# Recognition of a STAS/SEC14 Domain-Containing Protein by a Helical Minibinder

The target is a STAS/SEC14 domain-containing protein from Hymenobacter.

Target sequence: MSVAPLLPIYFENGAGRILENASGRYLYLKWSANERDTETFRALLNHVARALVRHKWSKVLAIQQVMQPLNEEELNWMLQEWLPHAMHEAGYRHGAIVLPHQVDARLTTSQLTNKAQQQAMNYQTFEEETEAATWLMHQPD

Starting minibinder sequence: NSERLRRLIALLFQVYREQIEATNLTVEDYRDMFRRARGDSGYESEEEREAAEQRYIQQQLADQERQKRRIFRQFEEMLEAILEQYDD

Every structure and every binding outcome described here was computed; none was measured in a laboratory.

## Asn114 and Gln124, facing helices 1 and 3

The first variant was built on the starting design, which served as the parent sequence until a variant outranked it. It combined Gln19Asn + Gln67Thr. In the parent sequence, Gln19 on helix 1 packed against the target's Asn114, while Gln67 on helix 3 hydrogen-bonded to the target's Gln124 and packed against it. The variant came out behind in the prediction. Its complex was not modelled with enough confidence to read new contacts. Thr67 is shorter than glutamine and may have reached Gln124 less well, but the two edits cannot be separated.

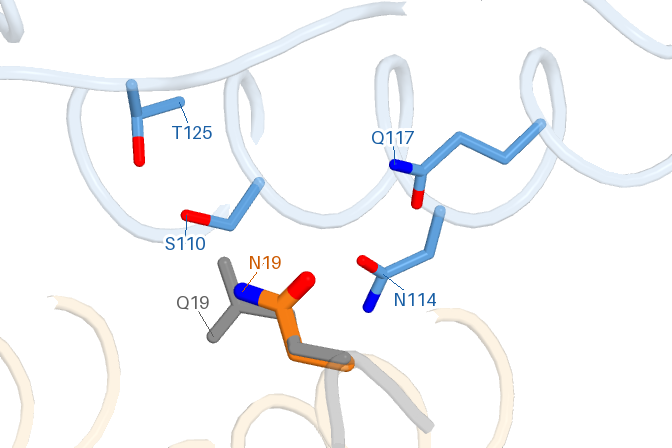
Gln19Asn on the binder, with the old side chain in gray, the new one in orange and the target's Ser110, Asn114, Gln117 and Thr125 in blue. Dashes in these pictures mark polar contacts in a single prediction; the discussion ignores those that don't recur across predictions.

The next variant, Asp63Leu + Arg70Ser, changed two helix 3 positions. Asp63 had only grazed the target's Gln124 and Trp135. Arg70 had hydrogen-bonded to Gln124 and packed on the target's Phe126. Together the edits were predicted to diminish binding, and again the model gave no trustworthy placement. Leucine at 63 possibly suited the polar Gln124 poorly, though the simultaneous change at 70 leaves this open.

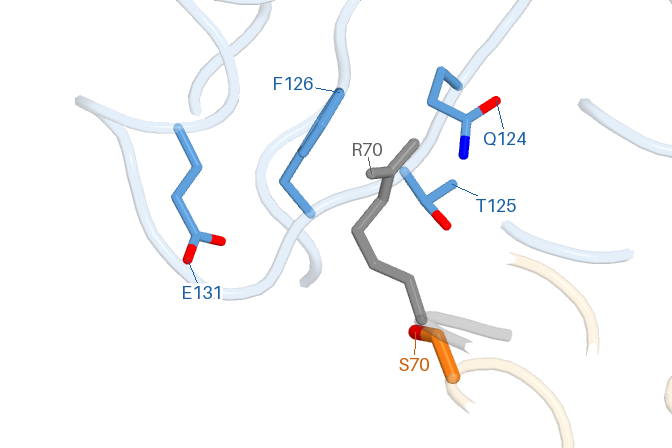
Arg70Ser on the binder, near the target's Gln124, Thr125, Phe126 and Glu131.

Glu18Leu + Arg70Leu replaced a charged residue on each of two helices. Glu18 had packed on the target's Asn114 from helix 1, and Arg70 had made its contacts with the target's Gln124 and Phe126. This variant fell far behind the parent sequence in the prediction, without a dependable pose to examine. A plausible reading is that two greasy side chains were a poor match for polar Asn114 and Gln124; how the loss divided between them is unknown.

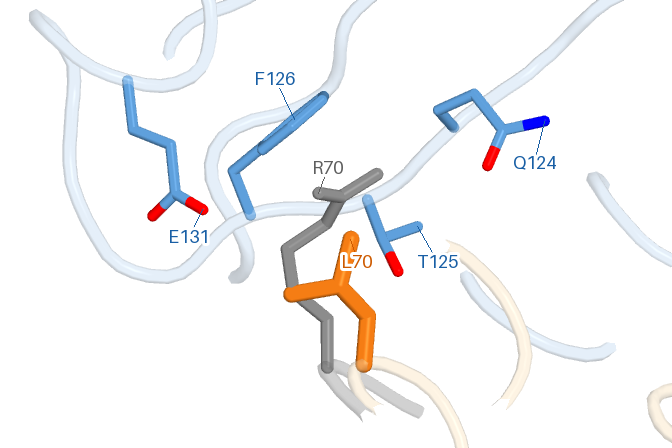
Arg70Leu on the binder, near the target's Gln124, Thr125, Phe126 and Glu131.

## The outer faces of the helices and the loop at 43

Tyr16Arg was a single edit on helix 1, at a position with no lasting contact with the target. The prediction put it level with the parent sequence, which was kept. Arg16 made no lasting contact either. Elsewhere, the binder's Met33 now packed on the target's Asn122 and its Tyr56 hydrogen-bonded to the target's His94, but its Arg36 came near the target's Arg93, a like charge, and its Met78 lost Leu107. The even result fits a side chain that did not take part in the interface.

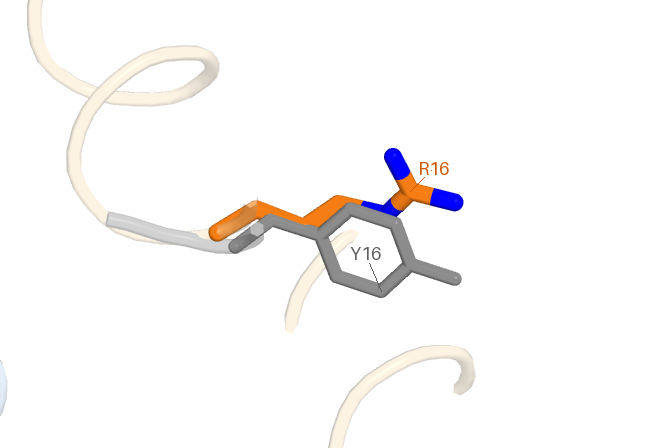
Tyr16Arg on the binder, with no target residue close enough to be drawn.

Gln19Asn + Tyr43Phe + Glu77Asp touched three regions. Gln19 packed on the target's Asn114, Tyr43 sat in a loop without steady contact, and Glu77 on helix 3 lay near the target's Glu127, negative beside negative. Predicted binding was essentially unchanged, so none of the three was carried forward. Asn19 now only brushed Asn114, Phe43 remained uninvolved, and Asp77 still faced Glu127. Because aspartate keeps glutamate's charge, that unfavorable pairing probably persisted.

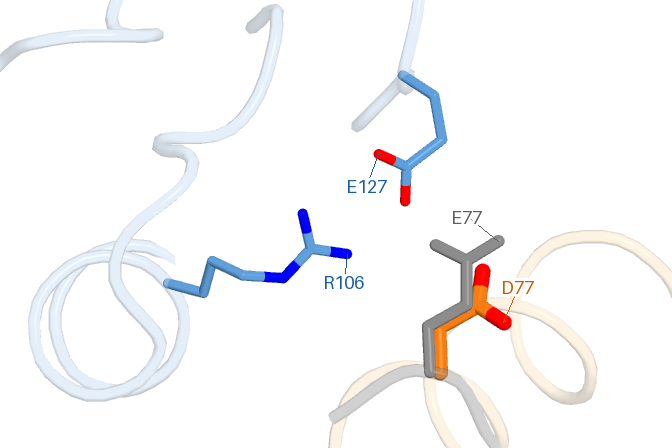
Glu77Asp on the binder, near the target's Arg106 and Glu127.

Ser2Arg + Gln19Asn + Asp63Asn followed. Ser2, near the start of helix 1, had no steady partner; Gln19 packed on the target's Asn114; Asp63 lightly touched the target's Gln124 and Trp135. The variant came out behind in the prediction, and the position of the binder could not be modelled reliably. The contacts therefore offer no explanation. Gln19Asn had just appeared in a variant that held level, so it seems unlikely to account for the loss by itself, but no variant isolated the other two edits.

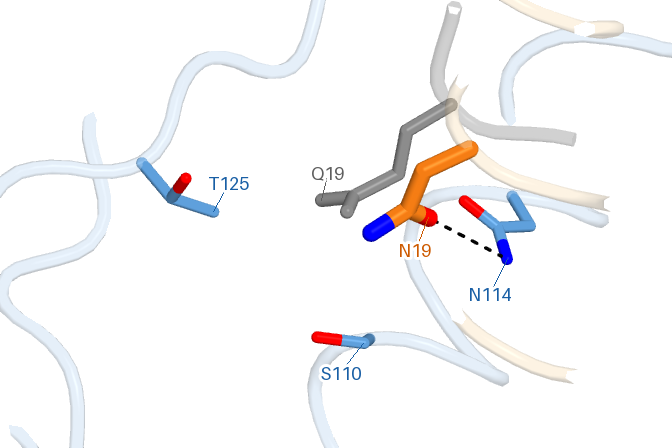
Gln19Asn on the binder, near the target's Ser110, Asn114 and Thr125.

## From Leu107 to the C-terminal end of the target

Arg70Gln + Met78Arg changed two more helix 3 residues. Arg70 held the hydrogen bond to the target's Gln124 and packed on Phe126; Met78 packed on the target's Arg106 and Leu107. The pair was predicted to diminish binding greatly, and no new contacts could be assigned with confidence. Arg78 would bring a positive charge toward Arg106 in place of a greasy side chain, a likely handicap, although Arg70Gln may have contributed.

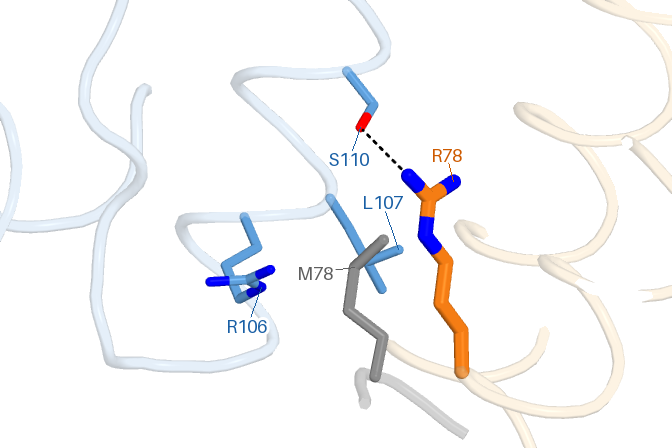
Met78Arg on the binder, near the target's Arg106, Leu107 and Ser110.

Gln60Arg was made alone, on a helix 3 residue that had no steady contact with the target. It came out ahead in the prediction and was carried forward into a new parent sequence. Arg60 hydrogen-bonded to the target's Gln139, and the binder's neighboring Asp63 gained a hydrogen bond to the target's Trp135. Arginine's greater length probably helped it reach a polar partner that glutamine had not held.

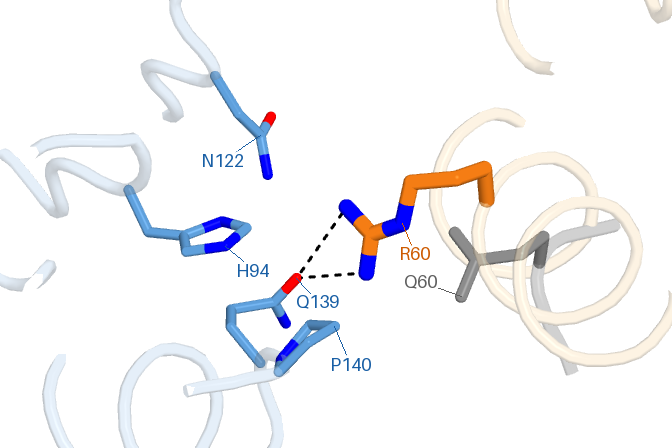
Gln60Arg on the binder, near the target's His94, Asn122, Gln139 and Pro140.

## Helix 1 along Val103, Asn114 and Gln117

Ala22Asn + Phe72Glu paired a helix 1 contact with a helix 3 residue outside the interface. Ala22 had packed on the target's Gln117, whereas Phe72 had touched nothing on the target steadily. The variant was predicted to boost binding, and both edits joined the parent sequence. Asn22 still packed on Gln117 and also hydrogen-bonded to it and to the backbone of the target's Asn114. Glu72 stayed out of contact. Elsewhere, Leu11 gained packing on the target's Gln111 and Glu18 on Asn114, while Gln19 lost its packing on Asn114. The amide of Asn22, which alanine lacks, is a likely contributor, but Phe72Glu was never tested separately.

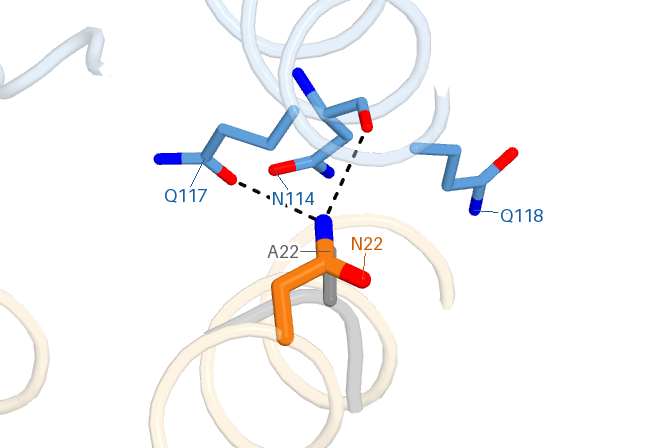
Ala22Asn on the binder, near the target's Asn114, Gln117 and Gln118.

Ile20Arg + Arg49Tyr altered one residue on helix 1 and one on helix 3, neither in steady contact with the target. This variant, too, came out ahead in the prediction, and both edits were retained. The new side chains made no lasting contacts themselves. The binder's Leu8 now packed on the target's Val103 and its Val15 on Ser110. Why two residues outside the interface should bring this about is not evident from the contacts.

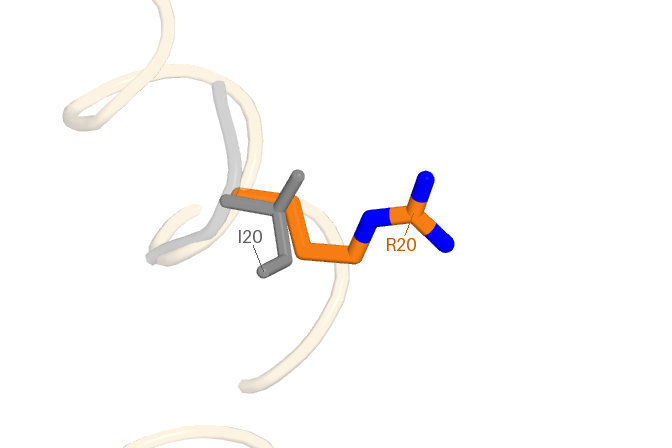
Ile20Arg on the binder, with no target residue close enough to be drawn.

Leu8Ala + Gln19Pro + Glu77Leu then altered three positions. Leu8 packed on the target's Val103, Gln19 lightly touched Ser110 and Asn114, and Glu77 still sat near the target's Glu127. The result was far behind the parent sequence in the prediction. Ala8 only skimmed the target's Leu107, Pro19 had no steady contact, and Leu77 packed on Glu127. Around them, Leu12 lost Leu107, Glu18 lost Asn114, and the backbone of Val15 lost its hydrogen bond to Asn114. Val15 packing on Gln111, Arg20 hydrogen-bonding to Gln117 and Gln85 packing on Val103 evidently did not compensate. Proline often disrupts helices, which may explain part of the damage, but the edits were not separated.

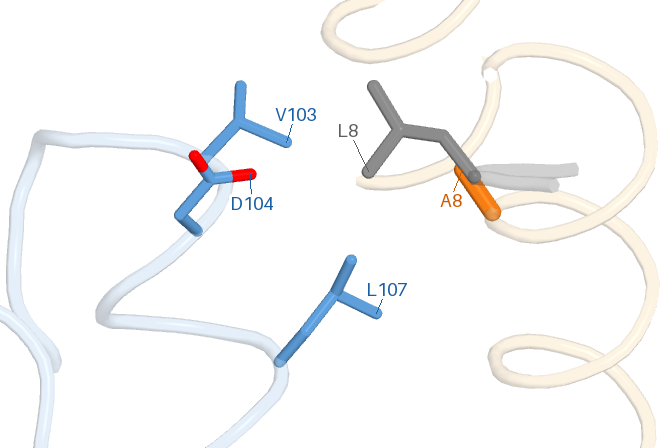
Leu8Ala on the binder, near the target's Val103, Asp104 and Leu107.

## Helix 3 between Pro140 and Glu131

Gln59Leu + Asp63Asn + Arg70Gly changed three residues along helix 3. Gln59 had no steady contact. Asp63 hydrogen-bonded to the target's Gln124 and Trp135, and Arg70 hydrogen-bonded to Gln124, packed on Phe126 and formed a salt bridge with the target's Glu131. The trio was predicted to boost binding, and all three edits were carried forward. The binder settled in a shifted position. Leu59 packed on the target's Pro140; Asn63 hydrogen-bonded to Asn122, Gln124 and the backbone of Tyr123; Gly70 touched nothing steadily. Met33 now packed on the target's Gln118 and Ala120, and Leu8 moved from Val103 to Asp104, while Asn22 gave up its contacts with Gln117. The greasy match between Leu59 and Pro140 may have helped, but the credit belongs to the set.

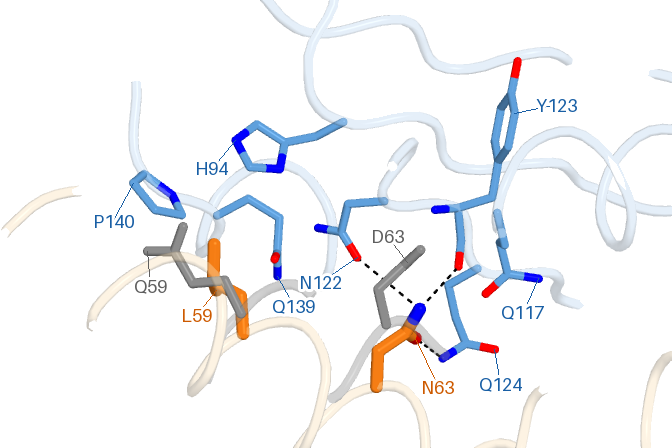
Asp63Asn and Gln59Leu, with the old binder laid onto the new pose, near the target's His94, Gln117, Asn122, Tyr123, Gln124, Gln139 and Pro140.

## Helix 2 and its surroundings at Arg93 and Ala120

Arg4Glu + Gln19Asn + Met33Asn was built on this shifted parent sequence. Arg4 formed a salt bridge with the target's Asp104, Gln19 slightly touched Ser110 and Asn114, and Met33 on helix 2 packed on Gln118 and Ala120. The variant came out far behind in the prediction. Glu4 had no steady contact, and Asn33 merely grazed Gln117, Gln118 and Ala120, although Asn19 gained a hydrogen bond to Asn114. Tyr56 lost its bond to the backbone of Ala120, and Asn63 lost those to Gln124 and the backbone of Tyr123. Exchanging a positive for a negative charge near Asp104 was probably costly, with an unknown share due to Met33Asn.

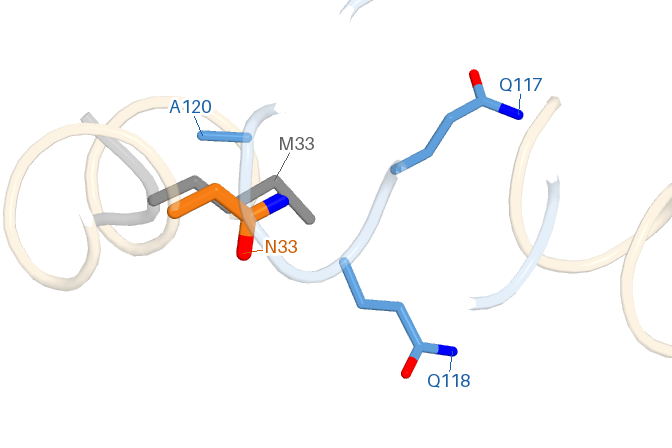
Met33Asn on the binder, near the target's Gln117, Gln118 and Ala120.

Arg38His + Tyr56Glu + Arg66Glu came next. Arg38 packed on the target's Arg93 despite their like charges. Tyr56 packed on Ala120 and hydrogen-bonded to its backbone. Arg66 hydrogen-bonded to Gln124 and the backbone of Thr125, packed on Gln124 and Phe126, and formed a salt bridge with Glu131. The combination was predicted to diminish binding. His38 hydrogen-bonded to Arg93, but Glu56 and Glu66 kept only faint contacts with Ala120 and Gln124. Arg60 and Gln67 picked up new bonds, to the backbone of Ala120 and to Gln124, while Asn63 lost two. Glu66 carries the same charge as Glu131, a probable disadvantage within a mixed set.

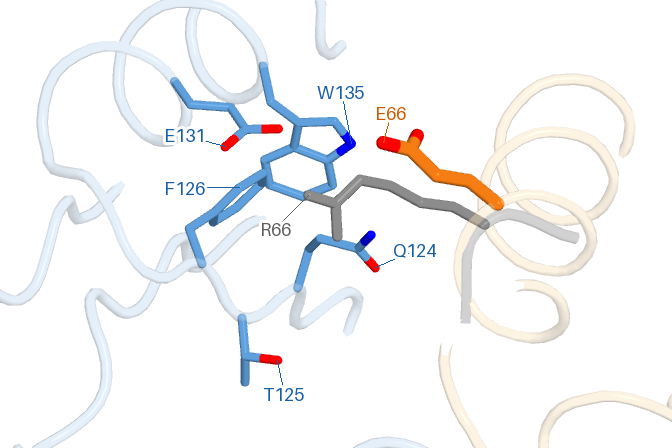
Arg66Glu on the binder, near the target's Gln124, Thr125, Phe126, Glu131 and Trp135.

Glu21Arg + Arg38Glu + Gln67Phe again involved Arg38, with its mixed contact at the target's Arg93. Glu21 barely met the target's Gln118, and Gln67 hydrogen-bonded to Gln117 and the backbone of Tyr123. The prediction showed no real change, and the parent sequence stood. Arg21 still only brushed Gln118. Glu38 formed a salt bridge with Arg93, whereas Phe67 gave up both hydrogen bonds for slight contact with Asn114 and Gln124. Asn22 gained bonds to Gln117 and Gln118, and Val15 packed on Leu107. The opposite charges at 38 and Arg93 may have offset the polar contacts lost at 67.

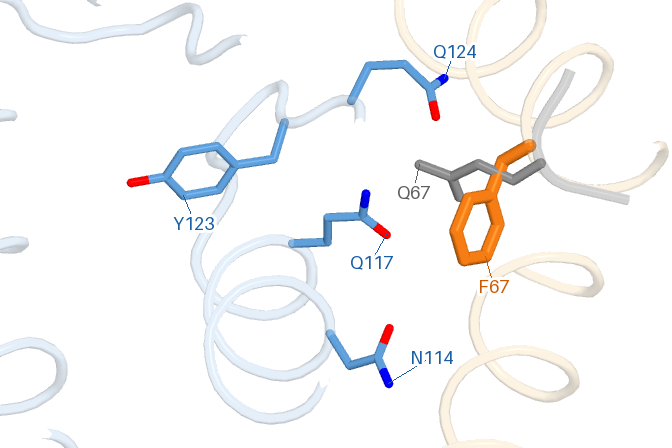
Gln67Phe on the binder, near the target's Asn114, Gln117, Tyr123 and Gln124.

Asn22Gln + Tyr56Phe made two conservative changes. Asn22 hydrogen-bonded to the backbone of the target's Asn114; Tyr56 had its packing and hydrogen bond at Ala120. Even so, the variant came out behind in the prediction. Gln22 kept its bond, and Glu18 gained one to Asn114. Phe56 still packed on Ala120 but, lacking a hydroxyl, lost the hydrogen bond. Arg60 lost its packing on Asn122, Asn63 its bond to the Tyr123 backbone, and Gln67 its bond to Gln117. The missing hydroxyl is a reasonable suspect, not an isolated cause.

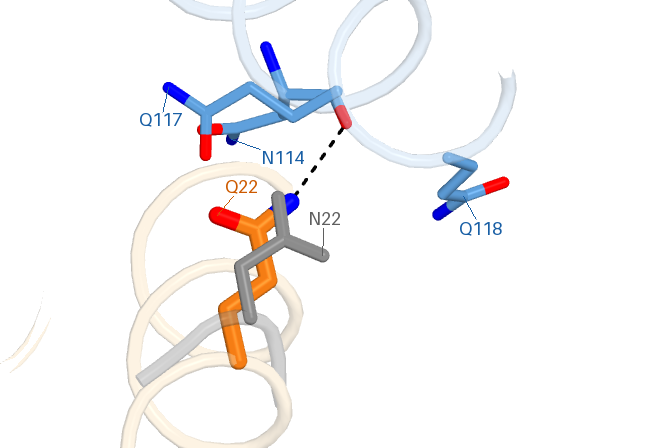
Asn22Gln on the binder, near the target's Asn114, Gln117 and Gln118.

Met33Phe + Arg38Ala revisited helix 2, where Met33 packed on the target's Gln118 and Ala120 and Arg38 lay against Arg93. Predicted binding stayed about where it was. Phe33 preserved the packing on both residues, Ala38 made no steady contact, and Asn22 gained a hydrogen bond to Gln118. Phenylalanine, like methionine, is large and greasy, which probably explains why the packing survived.

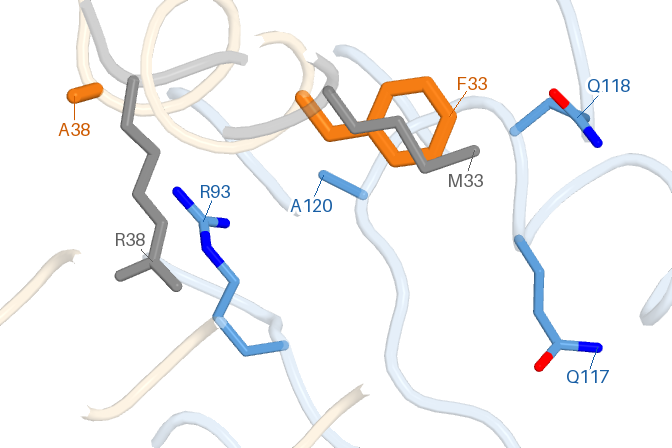
Met33Phe and Arg38Ala on the binder, near the target's Arg93, Gln117, Gln118 and Ala120.

## The edges at Lys115 and Glu131

Gln14Arg was a lone edit on helix 1, where Gln14 scarcely met the target's Gln111 and Lys115. It was predicted to bind about as well as the parent sequence. Arg14 lost even that slight contact, while Val15 gained packing on the target's Leu107. Arginine shares its positive charge with Lys115, so it had little reason to settle there.

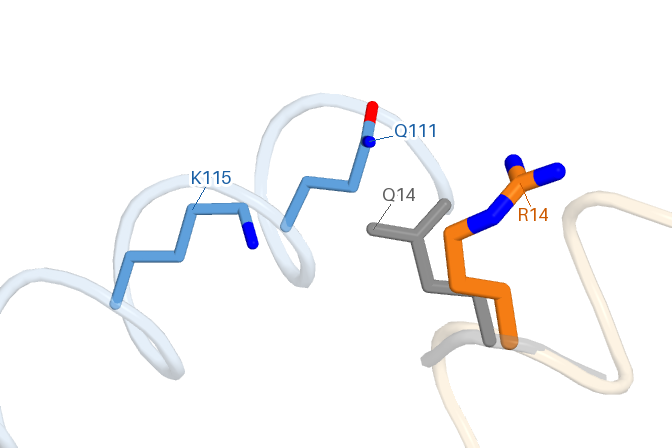
Gln14Arg on the binder, near the target's Gln111 and Lys115.

Arg66His was also made alone, at the residue that held Gln124, Phe126, the Thr125 backbone and Glu131 on the target. Despite that rich set of contacts, the prediction was a near tie, and the edit was not carried forward. His66 kept only its packing on Gln124. Gln67 gained a hydrogen bond to Gln124 as Asn63 lost one. That exchange may have softened the loss, but the contacts do not fully explain the tie.

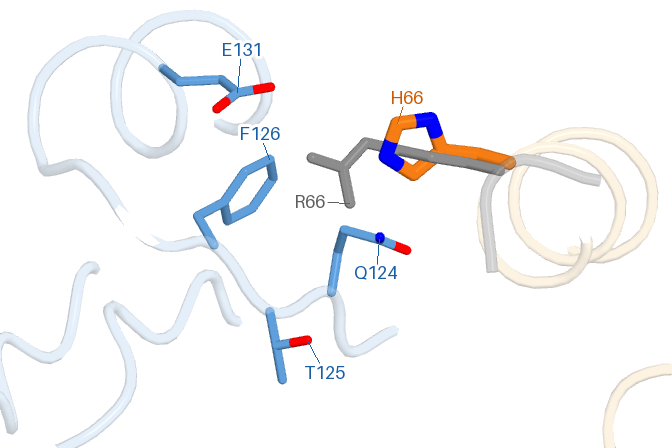
Arg66His on the binder, near the target's Gln124, Thr125, Phe126 and Glu131.

## The assembled interface

The best design overall was the parent sequence used for these last comparisons. It carried Ile20Arg, Ala22Asn, Arg49Tyr, Gln59Leu, Gln60Arg, Asp63Asn, Arg70Gly and Phe72Glu, and came out far ahead of the starting design in the prediction.

Final sequence: NSERLRRLIALLFQVYREQRENTNLTVEDYRDMFRRARGDSGYESEEEYEAAEQRYIQLRLANQERQKRGIERQFEEMLEAILEQYDD

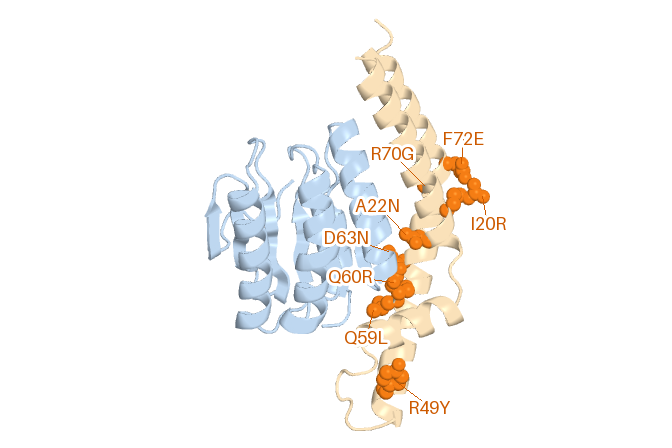
The whole final complex, with the target in pale blue, the binder in pale orange and the side chains that differ from the starting design as orange spheres.

## What this target wants from a binder

The predictions favor a greasy strip facing the target's Val103 and Leu107, formed by the binder's Leu8, Leu11, Leu12, Val15, Met78 and Ile82. Only Leu8 and Met78 were tested, and both Leu8Ala and Met78Arg appeared in variants with large predicted losses alongside other edits. Position 33 appears to need greasy bulk against Gln118 and Ala120: phenylalanine was tolerated, while asparagine appeared in a losing set.

Charge should complement the target. Arg4 suits Asp104, and Glu18 forms a salt bridge with Lys115 in the final model; replacing either coincided with a large predicted loss, though never alone. Position 66 tolerated histidine, but glutamate, facing Glu131, belonged to a losing set. Position 38 was more forgiving, with both alanine and glutamate appearing in variants that held level.

Polar side chains that can hydrogen-bond suit the stretch from Asn114 to Gln124. Asn22, Tyr56 and Asn63 serve it in the final model, and Tyr56 is best left with its hydroxyl. Asn63 also occurred in an early losing set, so its value may depend on its surroundings. Arg60 has the clearest support, having improved the prediction on its own, and Leu59 offers a greasy partner for Pro140. Arg70 proved dispensable in the set that introduced glycine, although serine, leucine and glutamine there all accompanied losses.

The predictions advise against like charges beside Asp104, Arg106 or Glu131, greasy replacements at polar contacts, and proline within helix 1. Where edits were made together, these remain cautions rather than proven rules.